A nanobody against an antirestriction protein, edit by edit

The starting design is a nanobody that sits across several helices and nearby loops of its target, an antirestriction protein from Gammaproteobacteria.

Target: MKTVKLHLRGRTFHQLYREWERERLLVSYKDVSVWEVERYGVKNVALFHRYFKSKMFLNRFMRGEALVYAWLSKLSPDYQGAYWDFYSLSNGSFYMAPRLDHSLHLTVGGNWFDADLSADAAGIVATLYSLCQLTSEMEGTDVGDVLIERYHSLRDFVRHHPEADLIYAAID

Starting nanobody: EVQLQASGGGLVQAGGSLRLSCAASRSLSSLLFMGWYRQAPGKQRELVASITIFDMTYYPDSVKGRFAISRDNAENTVYLQMNSLKPEDTAVYYCNTQLTPTRTFWGQGTQVTVSS

Here is the predicted structure of the unmutated complex.
């Protein structure tokens, strides 16, 4: 069993997970939040969901979404597909995660990471890898500057996650 | 740590072709992606091709259809095939790689000069 170490305030895993749930806002195809609906005046849930993806990856949202799926599949051989949830974070960043009720095993050859992560944490790792690639592709552009900010904001927000140590190890 | 060695640059006439090579000191299967960038005097560095560990490629519009990136895992080498070269392609070409989101490595540049 992998133990998530406490980085802040000496809290238990359960307390940290509840705080994590409070710090995120689910934005999914089926669970559009009141905040997202009011903000964007949405008349079409599918168009709203597509617009929200473009907020995450801007004009690279199709490539960004595809990269997230590809990275999870590569990093976790036991991943066999899922519906995906989108999360808005209180610091303005975002991530995607597969809707699964079990852990995924992830391996990263470059840094020798080899551990199980929750579906939520695995999604965060895949999102960080995808933003990293996109920011490299968009270097020197205004869009790239925003994507760089999203990458760093997501990475910074991970410190509140119960699995923060594992997530940081996976991208280190 | 990853060491990259770029080669294959030179002088070529407009309309010609060159193939750049970037040899890696580590297996390509352990790298997130590899990319080719170029920088002309007085200009910002720009990406001209990238390939991910999934063989997903990317090209900006300025080179799409003329440049092709490929990799050879047995040789630990990534190639950039440059066709239909134009004088505006003149630059120092650099390869880079990402081992993880936090670790990026660059090769030395190789000069490409396209004469009219």
């Amino acid at each position: 069993m992998k133990t998530v170490k406490l980085h802040l305030r000496g809290r238990t895993f359960h307390q940290l997970y509840r705080e994590w749930e409070r710090e995120r806002l689910l934005v999914s195809y089926k669970d559009v939040s009141v905040w997202e609906v009011e903000r964007y005046g949405v008349k079409n849930v599918a168009l709203f969901h597509r617009y929200f993806k473009s907020k995450m990856f801007l004009n690279r949202f199709m490539r960004g979404e595809a990269l997230v799926y590809a990275w999870l599949s590569k990093l976790s051989p036991d991943y066999q597909g899922a519906y995906w949830d989108f999360y808005s974070l209180s610091n303005g960043s975002f991530y995607m995660a597969p809707r699964l009720d079990h852990s995924l095993h992830l391996t990263v050859g470059g840094n020798w990471f080899d551990a199980d992560l929750s579906a939520d944490a695995a999604g965060i790792v895949a999102t960080l890898y995808s933003l990293c690639q996109l920011t490299s592709e968009m270097e020197g552009t205004d869009v790239g500057d925003v994507l760089i900010e999203r990458y760093h904001s997501l990475r910074d927000f991970v410190r509140h996650h119960p699995e923060a140590d594992l997530i940081y190890a996976a991208i280190d | 740590e990853v060491q990259l060695q770029a080669s294959g640059g030179g002088l070529v006439q407009a309309g010609g072709s060159l193939r750049l090579s970037c040899a890696a000191s580590r297996s390509l299967s352990s790298l997130l992606f590899m990319g080719w960038y170029r920088q002309a005097p007085g200009k910002q560095r720009e990406l001209v091709a990238s390939i991910t560990i999934f063989d997903m490629t990317y090209y900006p519009d300025s080179v799409k259809g003329r440049f092709a990136i490929s990799r050879d895992n047995a040789e630990n080498t990534v190639y950039l095939q440059m066709n239909s070269l134009k004088p505006e392609d003149t630059a120092v070409y650099y390869c880079n790689t990402q081992l993880t989101p936090t670790r990026t490595f660059w090769g030395q540049g190789t000069q490409v000069t396209v004469s009219s």

Residues are numbered sequentially along each chain, not by an antibody scheme. The nanobody's CDR2 loop lies against the target's L67, A70, W71, K74, Q133 and E137, while CDR1 touches W71 and Y129. CDR3 tucks P101 among largely nonpolar target residues and pairs R103 with the target's D172. All structures and binding effects here are computed estimates that experiments would have to confirm. Each trial edits the working design, the best one so far.

What happens to binding with I53H and P101I together? Very little is predicted to change, so neither is kept. In CDR2, histidine meets the target's W71 and K74 as isoleucine did. In CDR3, I101 keeps proline's contacts with the target's Y129, C132, Y151 and I171 and adds L128, but the loop loses its hydrogen bonds to I171 and salt bridge to D172. Gains and losses may cancel.

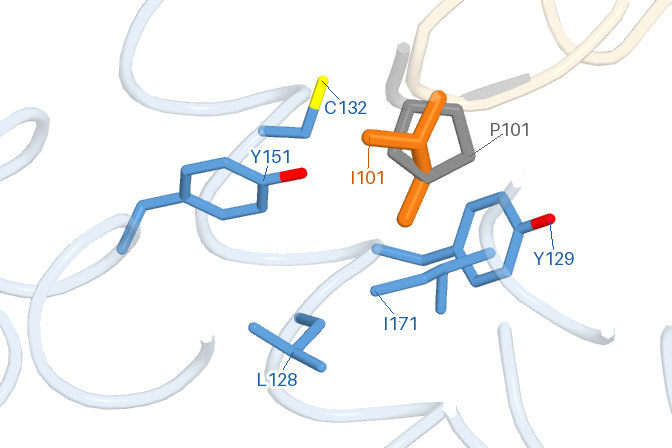
P101I, with the old side chain gray, the new one orange, and target residues L128, Y129, C132, Y151 and I171 blue. Each close-up shows one of several predicted models, with close polar atoms joined by dashes; the text goes by what most predictions agree on, which may be fewer bonds.

Does the Y58F variant bind more or less avidly than the working design? About equally, by prediction, and tyrosine stays. Without its hydroxyl, this CDR2 ring goes from resting on the target's E137 to grazing it.

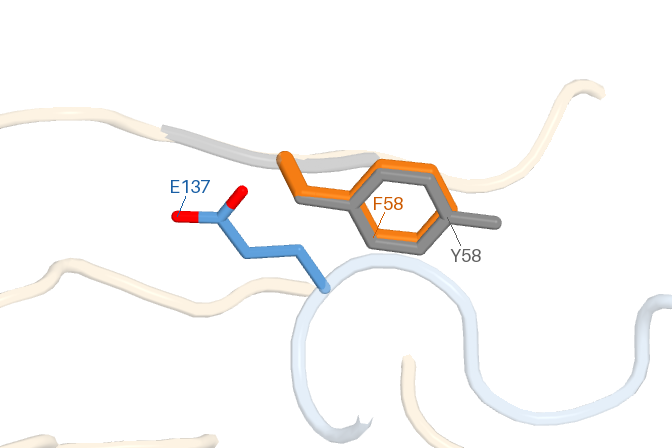
Y58F beside target E137, with the old binder laid onto the new pose.

Would T102I make a stronger or weaker candidate? Neither: it is modelled as equivalent and set aside. This CDR3 position trades a hydrogen bond to the target's I171 backbone for packing against D172, apparently an even exchange.

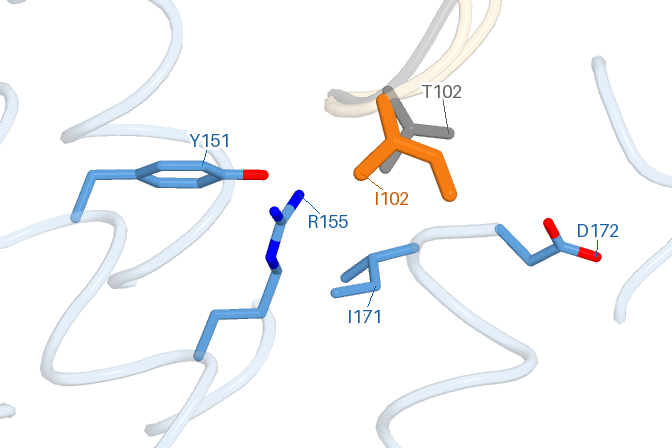
T102I with target residues Y151, R155, I171 and D172.

Does M56K improve the fit at the interface? No, predicted binding is far worse, so methionine remains. M56 in CDR2 lies against the target's L67, and a charged lysine plausibly suits that greasy neighbor poorly. The variant cannot be placed reliably, so its own contacts are unknown.

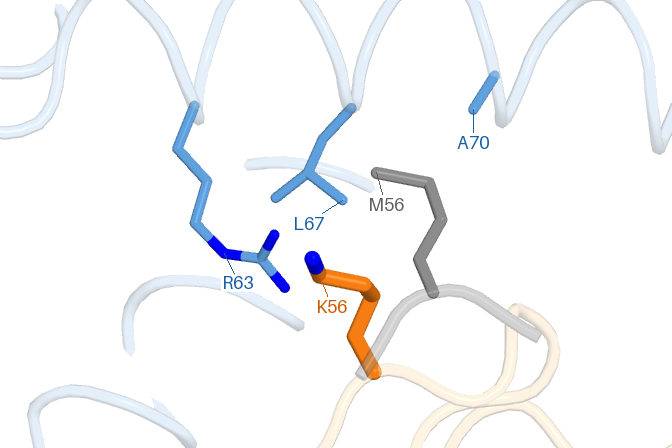
M56K with target residues R63, L67 and A70.

Is binding lost with P101K and R103N? Yes, it is predicted to fall sharply, and both are dropped. The variant's pose is uncertain, but these CDR3 edits put a charge where proline had nonpolar neighbors and remove the arginine paired with the target's D172. Either or both could be responsible.

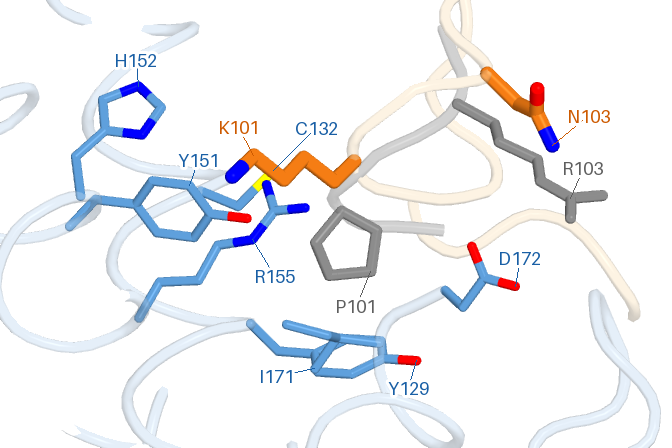
P101K and R103N laid onto the earlier design's pose, near target residues Y129, Y151, I171 and D172.

What happens if we go with T52L? Predicted binding improves, and the edit joins the working design. Both side chains rest on the target's Q133, though leucine offers more nonpolar surface, which may help. Elsewhere in CDR2, I53 gains contact with the target's A70 and F54 leaves W71.

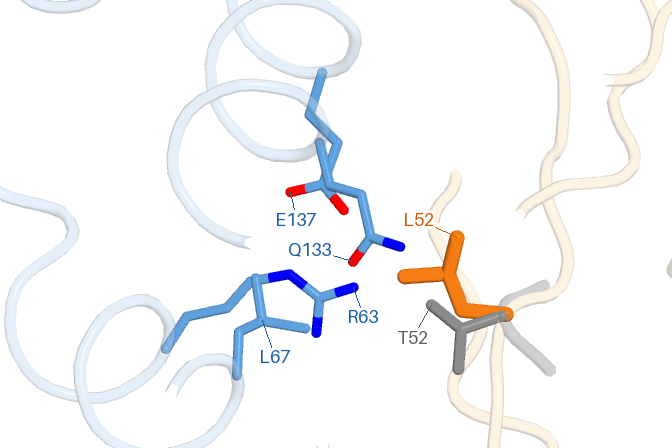
T52L with target residues R63, L67, Q133 and E137.

Does the Y58S variant hold the target more or less tightly? Less tightly, by prediction, so it is discarded. In the working design, Y58 lies on the target's E137 and hydrogen-bonds to its backbone. Serine hardly reaches that far, and new contacts elsewhere seem not to make up for the ring.

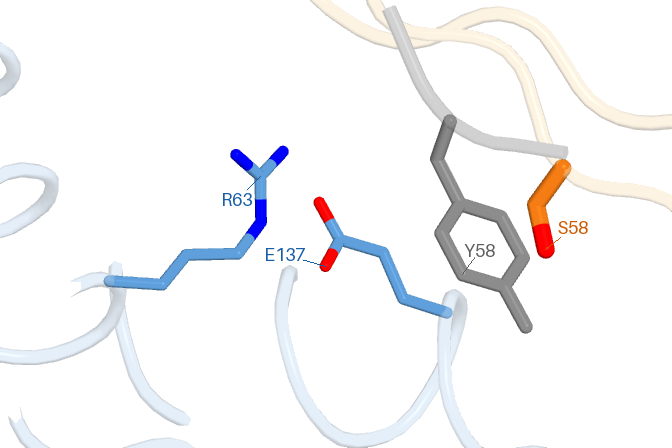
Y58S with target residues R63 and E137.

Would I53M be a stronger or weaker binder? It is computed to be about the same, and isoleucine stays. Methionine keeps the target's W71 and K74, gives up A70, and forms a hydrogen bond from its own backbone to Q133.

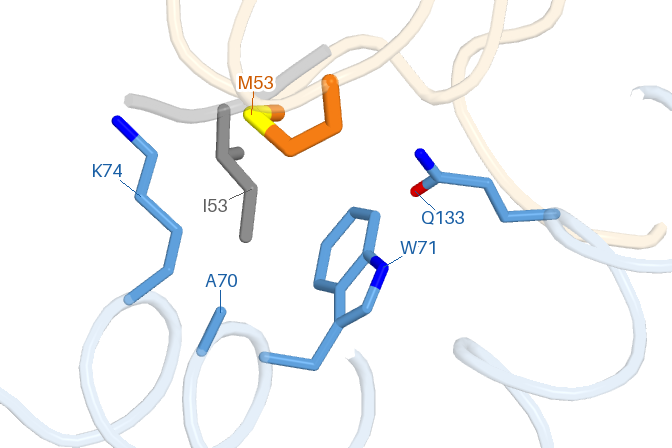
I53M with target residues A70, W71, K74 and Q133.

Does Y58F improve the interface with L52 in place? Yes, predicted binding improves, and the edit is carried forward. Phenylalanine loses the hydrogen bond to the target's E137 but still lies against it, and the backbone of the binder's T57 now bonds to the target's R63. This edit was neutral earlier, so its value appears to depend on position 52.

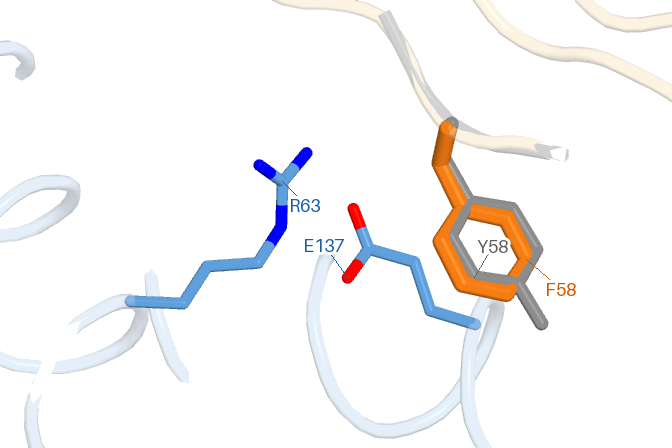
Y58F with target residues R63 and E137.

Is binding lost with T102R? Yes, the predicted decline is large, and threonine stays. Arginine gives up the hydrogen bond to the target's I171 and makes a salt bridge with D172, but comes close to the positive R155. Isoleucine lost the same hydrogen bond harmlessly, so repulsion is the likelier cause.

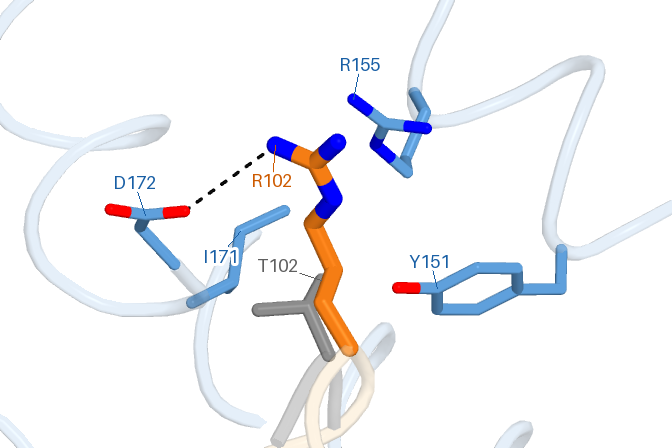
T102R with target residues Y151, R155, I171 and D172.

What does F54N do to binding? It weakens it in the prediction, so it is not kept. The CDR2 phenylalanine covers the target's A70 and K74, whereas the smaller, polar asparagine only brushes A70. This stretch of helix seems to prefer a broad nonpolar partner.

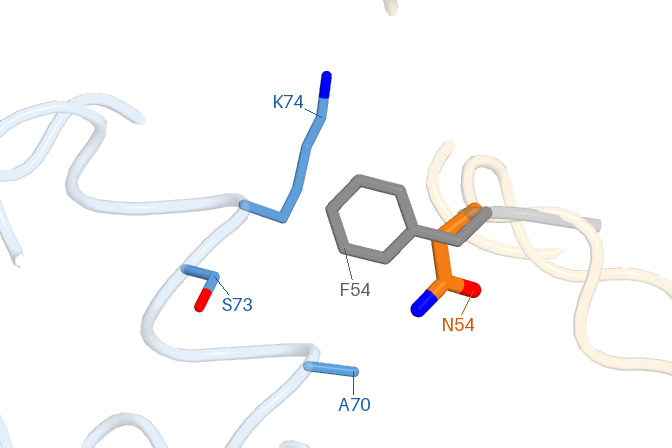
F54N with target residues A70, S73 and K74.

Does a variant with L32F and I53V bind more or less avidly? More avidly, as modelled, and both edits enter the working design. In CDR1, F32 keeps leucine's contacts with the target's W71 and Y129, extends to C132 and Q133, and hydrogen-bonds to Q133 through its own backbone. V53 touches the same residues as isoleucine. The new contacts belong to F32, but neither edit is tested alone, so the credit goes to the pair.

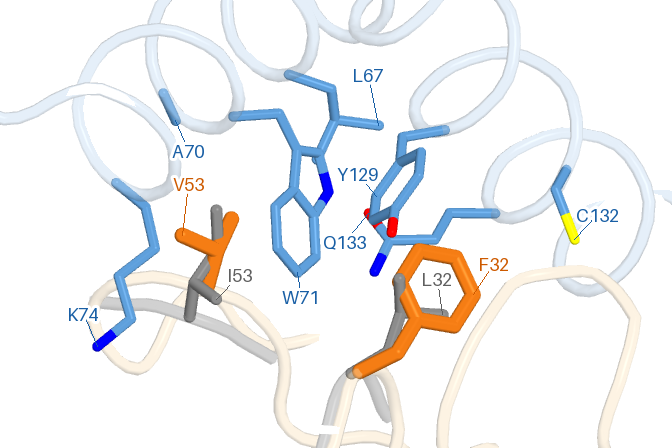
L32F and I53V with target residues including A70, W71, K74, Y129, C132 and Q133.

Would T102R make this updated design stronger or weaker? Weaker, the prediction says, and it is left out. Arginine again swaps the hydrogen bond to the target's I171 for a salt bridge with D172. It now also presses against I171 and R155, so the like charges remain close.

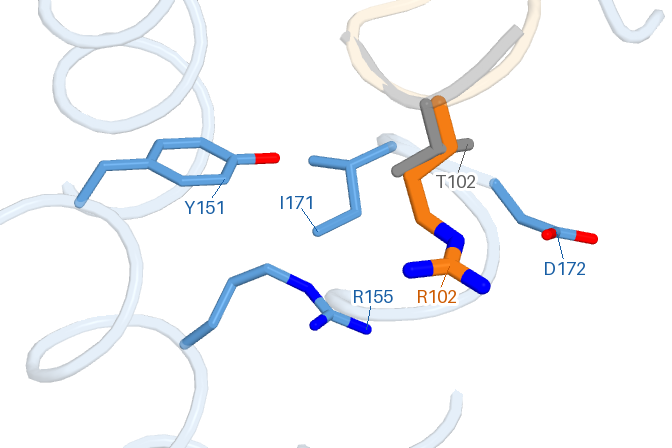
T102R with target residues Y151, R155, I171 and D172.

Does Q98F improve complementarity? No, computed binding is much worse, and glutamine remains. Q98 in CDR3 only skims the target's C132, while phenylalanine lies against W71, C132 and Q133. Meanwhile, the binder's R26 and S30 lose contacts with the target's loop at G109 and G110. The added ring may crowd the patch F32 already occupies and shift CDR1.

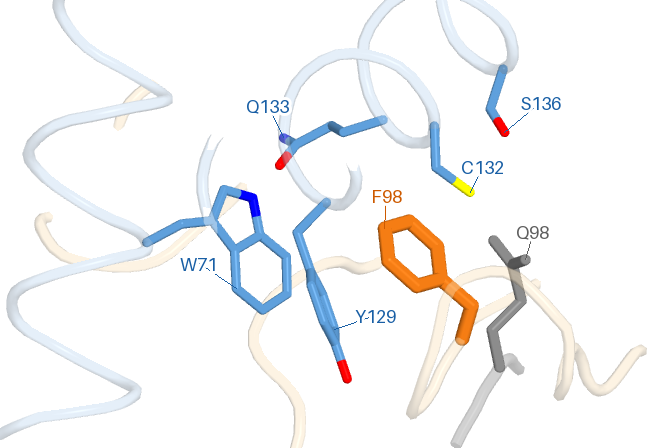
Q98F with target residues W71, Y129, C132, Q133 and S136.

Is binding lost with L52S? Yes, it is predicted to drop steeply, so leucine stays. Serine scarcely meets the target's Q133, the binder's F32 loses its hydrogen bond there, and S30 leaves the target's glycine loop. Together with leucine's gain over threonine, this suggests that position 52 needs nonpolar bulk.

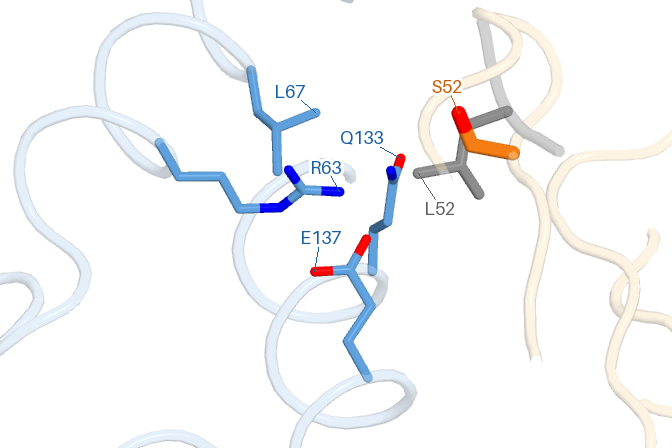
L52S with target residues R63, L67, Q133 and E137.

What happens to binding with V53M? It is predicted to become far weaker, and valine is retained. As before, methionine keeps the target's W71 and K74, leaves A70 and bonds to Q133 through its backbone. This time the binder's F32 loses its own bond to Q133, and S30 its bond to the target's G110. Methionine was tolerated alongside L32, so it may conflict with the larger F32.

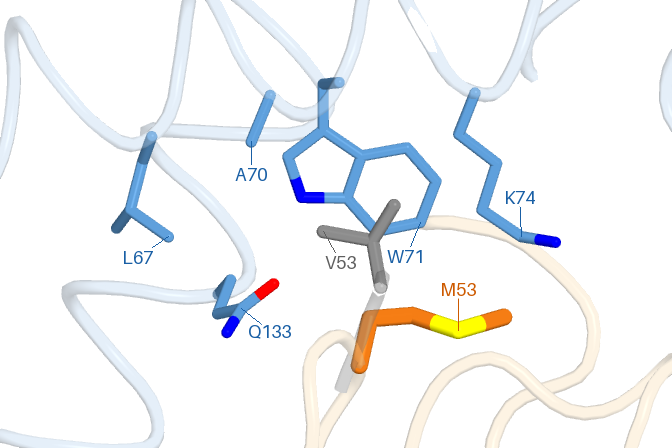
V53M with target residues L67, A70, W71, K74 and Q133.

The best design overall carries L32F, T52L, I53V and Y58F. It is predicted to bind far better than the start, with a confidently modelled interface.

Final nanobody: EVQLQASGGGLVQAGGSLRLSCAASRSLSSLFFMGWYRQAPGKQRELVASILVFDMTFYPDSVKGRFAISRDNAENTVYLQMNSLKPEDTAVYYCNTQLTPTRTFWGQGTQVTVSS

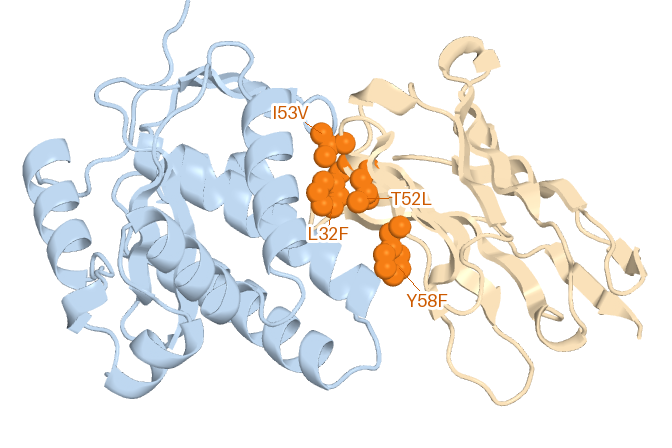
The final complex, with the target pale blue, the binder pale orange, and side chains that differ from the start as orange spheres.

Against this target's helices, the predictions favor nonpolar side chains of well-matched size. On the binder, that means phenylalanine at 32 paired with compact valine at 53 around the target's W71, leucine at 52 against Q133, an aromatic ring at 54 over A70 and K74, methionine at 56 on L67, and phenylalanine at 58 along E137. The target's loops are held by more polar contacts, with the binder's R26 and S30 at G109 and G110, and its T100, T102 and R103 around I171 and D172, beside a nonpolar residue at 101.

The predictions disfavor small polar residues at binder positions 52, 54 and 58, positive charge at 56 or 102, and the combination of P101K and R103N. With F32 present, they also argue against extra bulk at 53 or 98, where new local contacts come with the loss of CDR1's hydrogen bonds to the target.